Target, an mRNA-degrading endonuclease from Bacteria candidate phyla (possibly one domain of the protein): MTRNSAYLPDSGDIVWLFLDPTLGHEQSGRRPALVLTSRVFTMHTGLAVICPITSKIKGKPFEIVLERTKTHGAVLPIHVRSVDIVARKLQFIERMPDAILEKTVQAVKVIIATA

Starting antibody Fv, numbered sequentially along each chain: VH: QVQLVQSGAEVKKPGASVKVSCKASGYTFTGYAMSWVRQAPGQGLEWMGVINLLGRTRYAQKLQGRVTMTTDTSTSTAYMELRSLRSDDTAVYYCARSWLDRLDVWGQGTTVTVSS VL: DIQMTQSPSSLSASVGDRVTITCRASEDVRKHLSWYQQKPGKAPKLLIYAASTLQTGVPSRFSGSGSGTDFTLTISSLQPEDFATYYCQQLYNLFTFGQGTKLEIK

Co-folded model of the target and the binder:
């Protein structure tokens, strides 16, 4: 039986999701992330492309530090990944400022470009 | 020669259910979502819902609870079932291949008539 | 649900006329908007997607423009085969259609 989900992530949403492969027996693993893909992409695929957000800022050049958001930390474009929105239990937190979203998308483009 | 072929016309009484089939050919069935759209006589198009690549559904709010959309990938066939039929469910029902910003291939339509 | 309002509901025009149909969304749908043509007894046909991209095989006299909440379909020089009903559809959330615009020959 197919279940209908209420939340559809959109590009620029900051969300909670479970990234830990061992979540089935532990009470940890809910992480914030930035959604890169559009709502229409998710409506058709059931997937979202995300970049995790870390609270442990180490000053590395690939970190994109969040500013003027409720969520504290830095976006990690190097850890970009596709996730199943239902299996990972995505929940909305807030909208990311457009400048940070654009910066993250550009970083991902650089990461996946071939030499 | 991408094609969507729907099941034939149905006549139903109020309170019954109807299940319309939509057989796809000419493309990789699992590579696209499927929307269902209906049109009452003399009225506009009404989007009913979509079944995505993972088999999960989103329905128009007014139909939530009465509609079920499914697929059978072994036969490349999509199904739409509407329950607890009312006279205002009388319409032509279309399946349409969905990808991002477009419904680019449509079935021929299935007329469902609900009368007492 | 996002509501889509088309204007006008109907219009009469002559072959060769320039025709403009508008579509307004109740909230920002970015560029996630498509236009369809439907003739009596037939399934709808996709004309334009992503607000302004012409579908393969659709004549260049059709064009779309707009973003956000306000969108326009234009037929630059009306042909006899263009008399039909036209629908917009937002595909940002739950894919709702406008109520339609009937284009009749004068």

The site centred on the target's helical stretch R39–T45. It was flanked by target loop residues, including L8, D10 and G46, with strand residue D84 and helical V86 nearby. The heavy CDRs faced mainly target M43–G46, while the light CDRs faced D10, R39 and V40. All structures and binding effects described here were computed, not measured.

## Trial 1: heavy L53H

Heavy L53H, in CDR-H2, ranked far worse than the starting design. The leucine had rested against target T45, its backbone hydrogen-bonded to that of target H44. The variant could not be placed reliably, so a poor fit of the polar ring was only an inference.

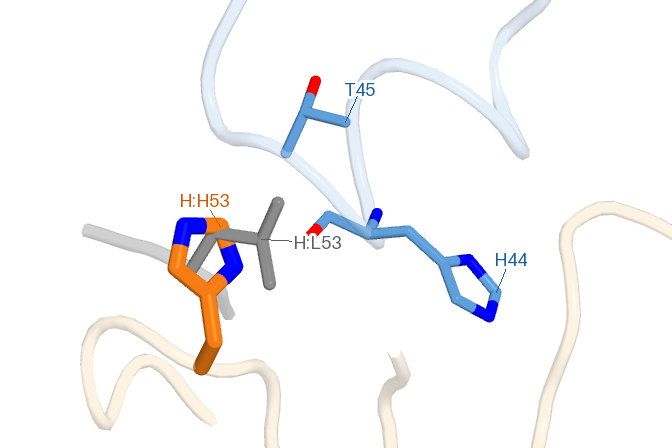
Heavy L53H beside target H44 and T45, with the old side chain gray, the new one orange and target residues blue. Dashes in these pictures mark polar contacts in a single prediction; a bond that most other predictions lack is treated as absent in the text.

## Trial 2: heavy S98D

Computed binding went down sharply with heavy S98D in CDR-H3. The small serine had only grazed target H44. No dependable pose emerged for aspartate, whose charge may have been costly to bury there.

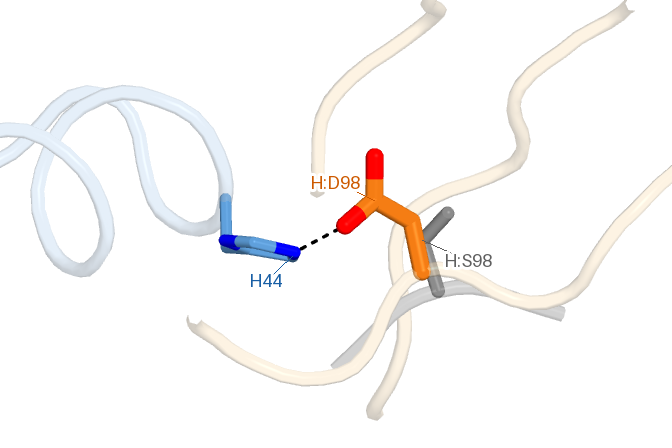
Heavy S98D near target H44.

## Trial 3: heavy L53I

Heavy L53I ranked about level with the start and was not adopted. Isoleucine kept both the backbone bond to target H44 and the packing on T45, which neighbouring heavy L54 now also touched. Either aliphatic shape seemed acceptable.

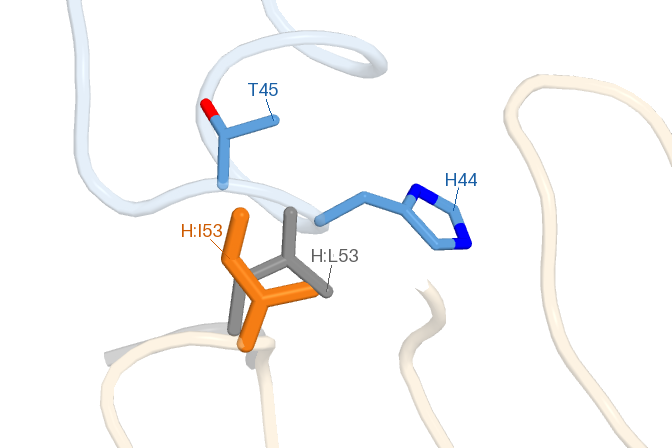
Heavy L53I with target H44 and T45.

## Trial 4: heavy R58Q

With heavy R58Q in CDR-H2, computed binding was essentially unchanged, and arginine stayed. Glutamine gave up the packing and hydrogen bond at target S5, where arginine had reached the backbone, but still lay against target L8 and M43. The reach to S5 therefore appeared dispensable.

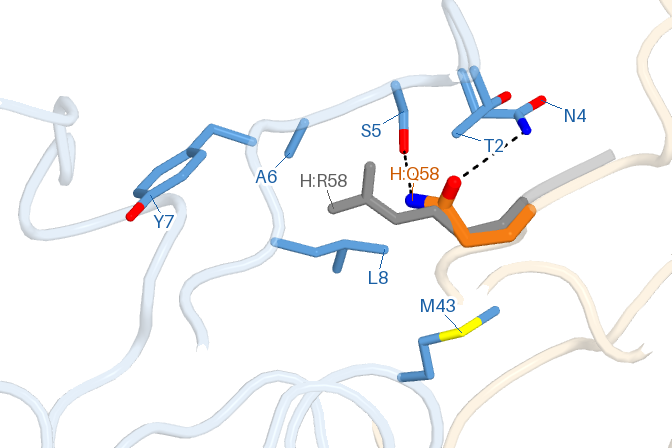
Heavy R58Q with target S5, L8 and M43.

## Trial 5: heavy R56K

Heavy R56K, also in CDR-H2, was predicted to destabilize the complex. Arginine had formed a salt bridge with target D84 and leaned on V86. The lysine variant's pose was uncertain, but charge alone seemed insufficient, perhaps because lysine lacks arginine's reach and flat guanidinium group.

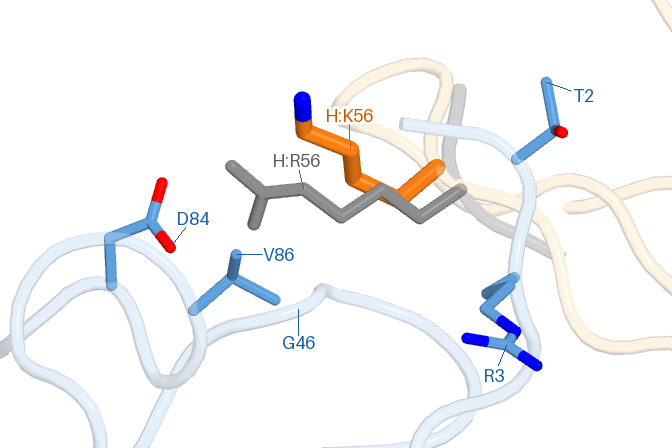
Heavy R56K near target D84 and V86.

## Trial 6: heavy V50R

The CDR-H2 mutation heavy V50R ranked far worse. Valine had sat at the edge of contact with target M43. Arginine gave no trustworthy pose, and plausibly brought too much bulk and charge to a nonpolar spot.

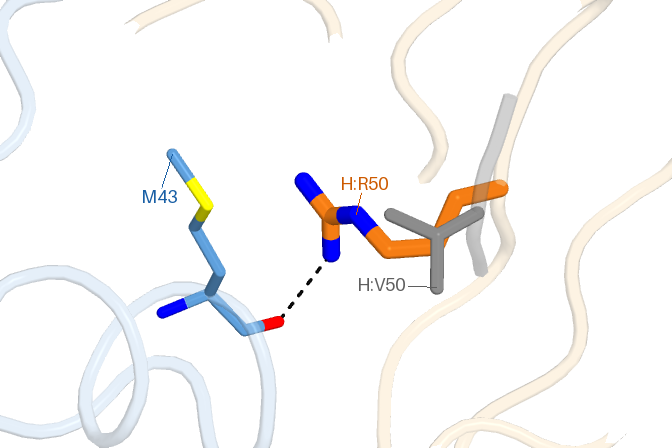
Heavy V50R near target M43.

## Trial 7: light L91M

Computed binding went up with light L91M in CDR-L3, and this design became the current lead. Leucine had brushed target V40, whereas methionine brushed both V40 and H44. Heavy W99 also gained a backbone hydrogen bond to target H44. The flexible, unbranched side chain may have let the loops settle better, though its own contacts remained faint.

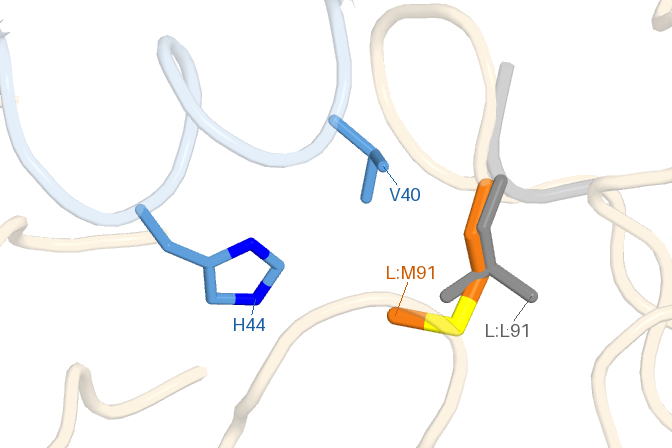
Light L91M with target V40 and H44.

## Trial 8: heavy L100Q

Heavy L100Q in CDR-H3 was predicted to stabilize the complex and joined light L91M in the current lead. Leucine had packed against target V40 and F41 and made a backbone hydrogen bond to H44. Glutamine kept only that bond, and heavy W99 lost its own bond to target H44. These losses did not explain the gain.

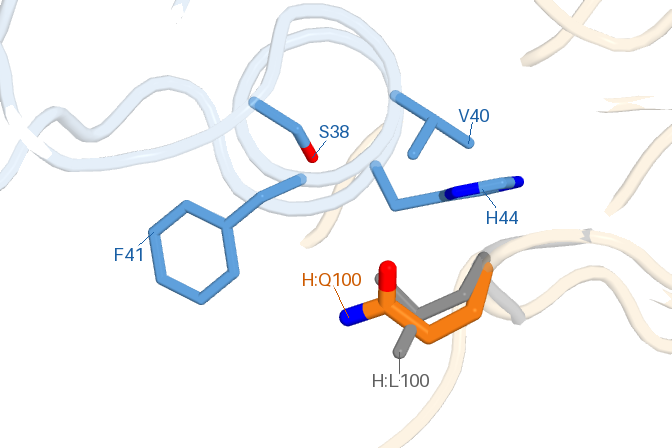
Heavy L100Q with target V40, F41 and H44.

## Trial 9: light Y92N

Light Y92N in CDR-L3 ranked better and was carried forward as well. Tyrosine had packed against and hydrogen-bonded to target D10 and R39, while asparagine only skimmed those residues and V40. A smaller polar group may have suited this charged edge, but the contacts themselves did not account for the improvement.

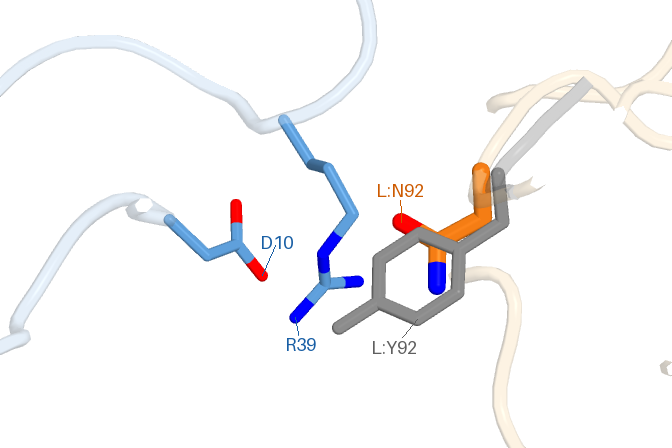
Light Y92N beside target D10 and R39.

## Trial 10: light F95L

Light F95L in CDR-L3 ranked alongside the current lead, which kept its phenylalanine. The ring had covered target V40, M43 and H44, but leucine held no consistent contact. Heavy V50 now packed on target M43 as heavy R58 left it, and heavy N52 left target T45. Light R30 gained a hydrogen bond to target S11 but approached the like-charged R39. These shifts may have cancelled out.

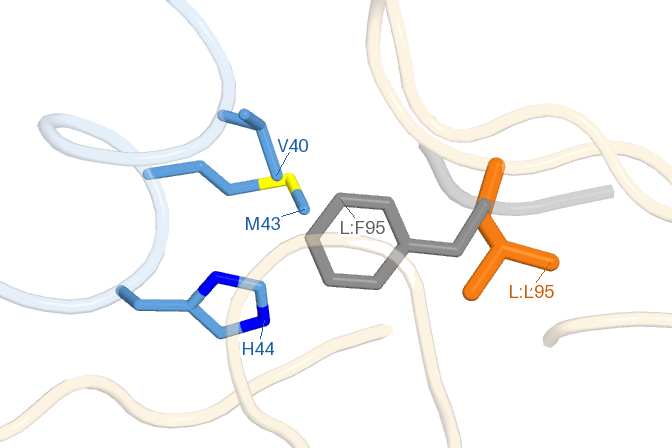
Light F95L with target V40, M43 and H44.

## Trial 11: heavy R56I

Heavy R56I sent computed binding far down. Isoleucine could not form the salt bridge to target D84 and barely reached V86. Together with the lysine result, this suggested that the position needed both arginine's charge and its shape.

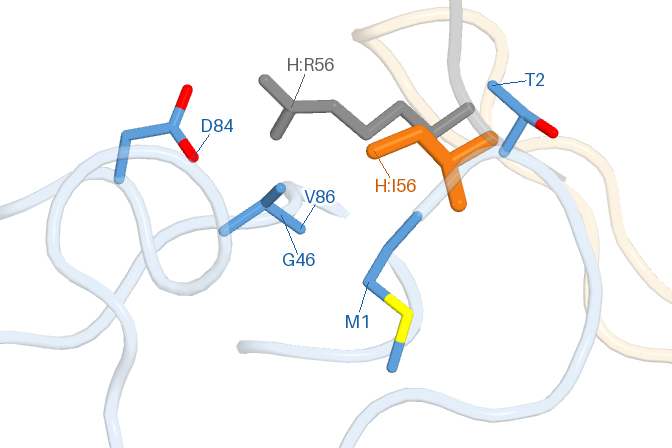
Heavy R56I near target D84 and V86.

## Trial 12: heavy A33G

Heavy A33G in CDR-H1 ranked worse than the current lead. Alanine's methyl group had pressed against target H44, which glycine hardly touched. Heavy N52 gained a hydrogen bond to the target M43 backbone and ceded its T45 contact to heavy L54. That rearrangement apparently did not offset the lost packing or glycine's added flexibility.

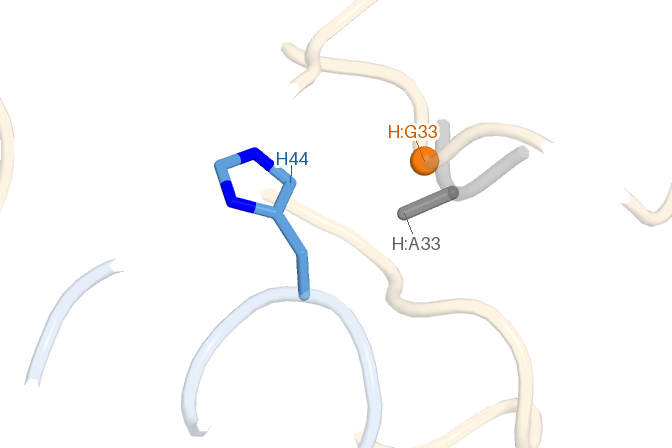
Heavy A33G beside target H44.

## Trial 13: heavy W99A

In CDR-H3, heavy W99A was predicted to destabilize the complex severely. Tryptophan had lain across target H44 and T45, while alanine offered only a backbone hydrogen bond to H44. The broad indole surface was probably a main support of the interface.

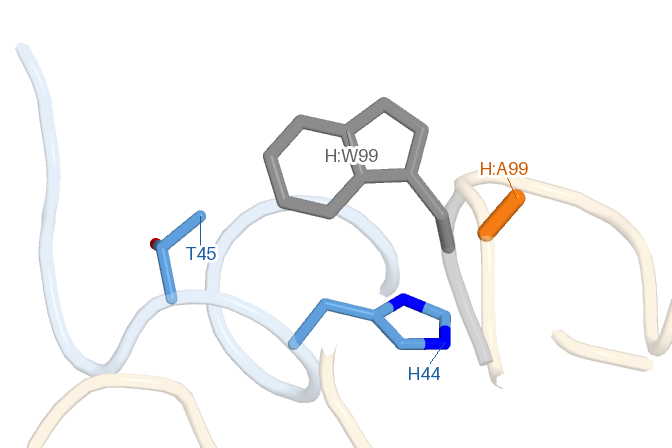
Heavy W99A with target H44 and T45.

## Trial 14: light N92P

Computed binding went down with light N92P. Asparagine had lightly touched target D10, R39 and V40. Proline packed on V40 and light M91 did too, but light N93 came off target R39 and light F95 off V40. Proline's constrained backbone may have reshaped CDR-L3 unfavorably.

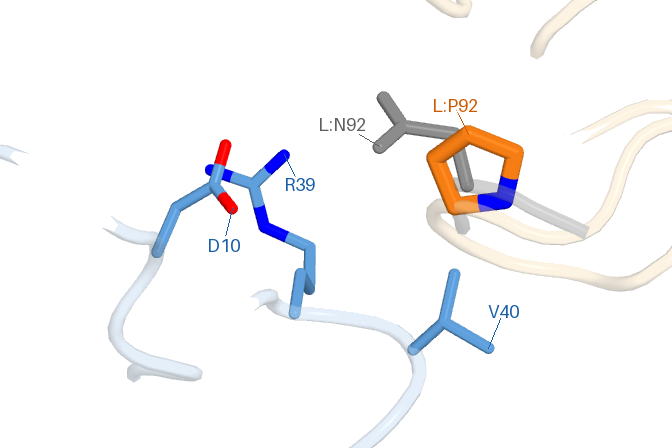
Light N92P with target D10, R39 and V40.

## Trial 15: heavy N52F

Heavy N52F in CDR-H2 ranked far below the current lead. Asparagine had nestled against target H44 and T45. The variant's placement was unresolved, leaving crowding by the larger ring as a plausible but unconfirmed cause.

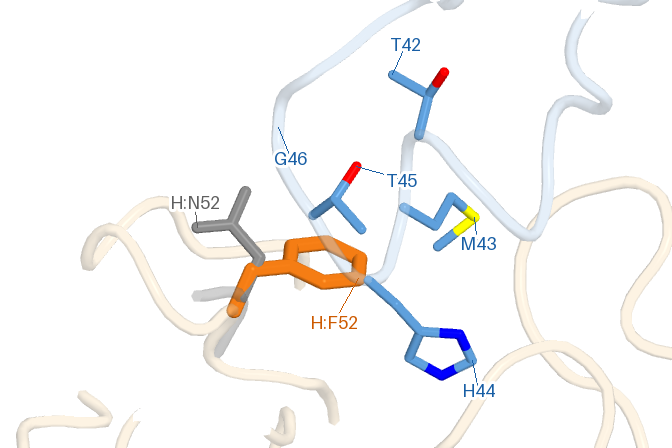
Heavy N52F laid onto the earlier design's pose, near target M43, H44 and T45.

## Trial 16: heavy L53N

A large drop in computed binding followed heavy L53N. Leucine's packing on target T45 and backbone bond to H44 gave way to glancing contacts with both. Since histidine also fared badly while isoleucine was tolerated, an aliphatic side chain seemed necessary to hold this backbone in place.

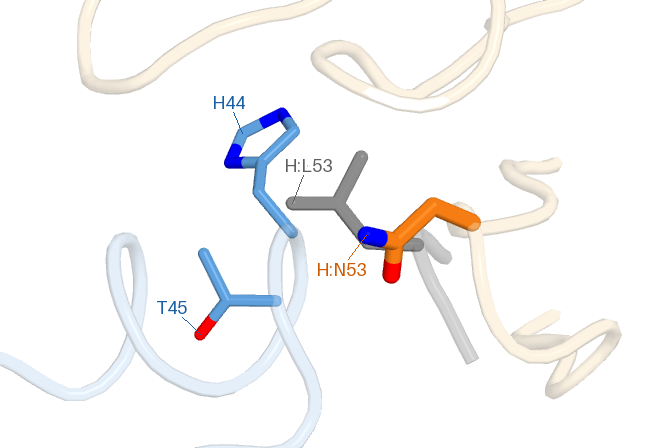
Heavy L53N beside target H44 and T45.

## The resulting design

The best design combined heavy L100Q with light L91M/Y92N and ranked far better than the start, with moderate confidence in its predicted interface.

Final sequence: VH: QVQLVQSGAEVKKPGASVKVSCKASGYTFTGYAMSWVRQAPGQGLEWMGVINLLGRTRYAQKLQGRVTMTTDTSTSTAYMELRSLRSDDTAVYYCARSWQDRLDVWGQGTTVTVSS VL: DIQMTQSPSSLSASVGDRVTITCRASEDVRKHLSWYQQKPGKAPKLLIYAASTLQTGVPSRFSGSGSGTDFTLTISSLQPEDFATYYCQQMNNLFTFGQGTKLEIK

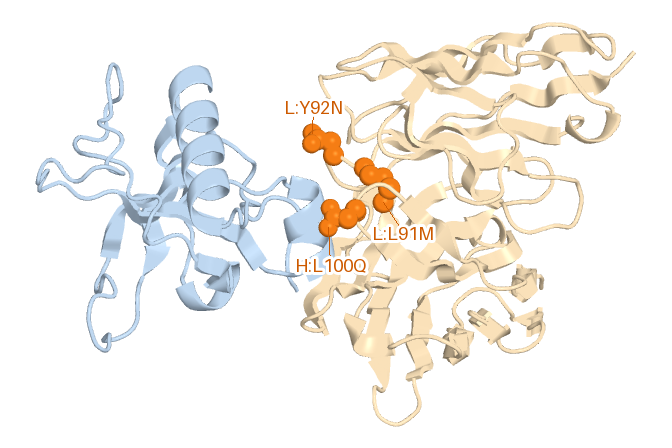
The whole final complex, with the target pale blue, the binder pale orange and side chains that differ from the start as orange spheres.

## What the target wanted

The predictions favored a close fit around target H44 and T45. They supported tryptophan at heavy 99, leucine or isoleucine at heavy 53, alanine at heavy 33 and the compact asparagine at heavy 52. Heavy S98, which hydrogen-bonded to target H44 in the final model, was preferred over aspartate. A second anchor was arginine at heavy 56, paired with target D84.

Around target V40, computed binding favored flexible methionine at light 91, polar glutamine at heavy 100 and small, polar asparagine at light 92, although none made extensive contacts. Heavy 58 tolerated glutamine and light 95 tolerated leucine. Heavy W47 and L54 and light R30, H32 and N93 also contacted the target, but their importance went untested.

The predictions argued against added bulk or charge at heavy 50, 52 and 98, polar residues at heavy 53, trimming heavy 33 or 99, replacing heavy R56 even with lysine, and proline at light 92.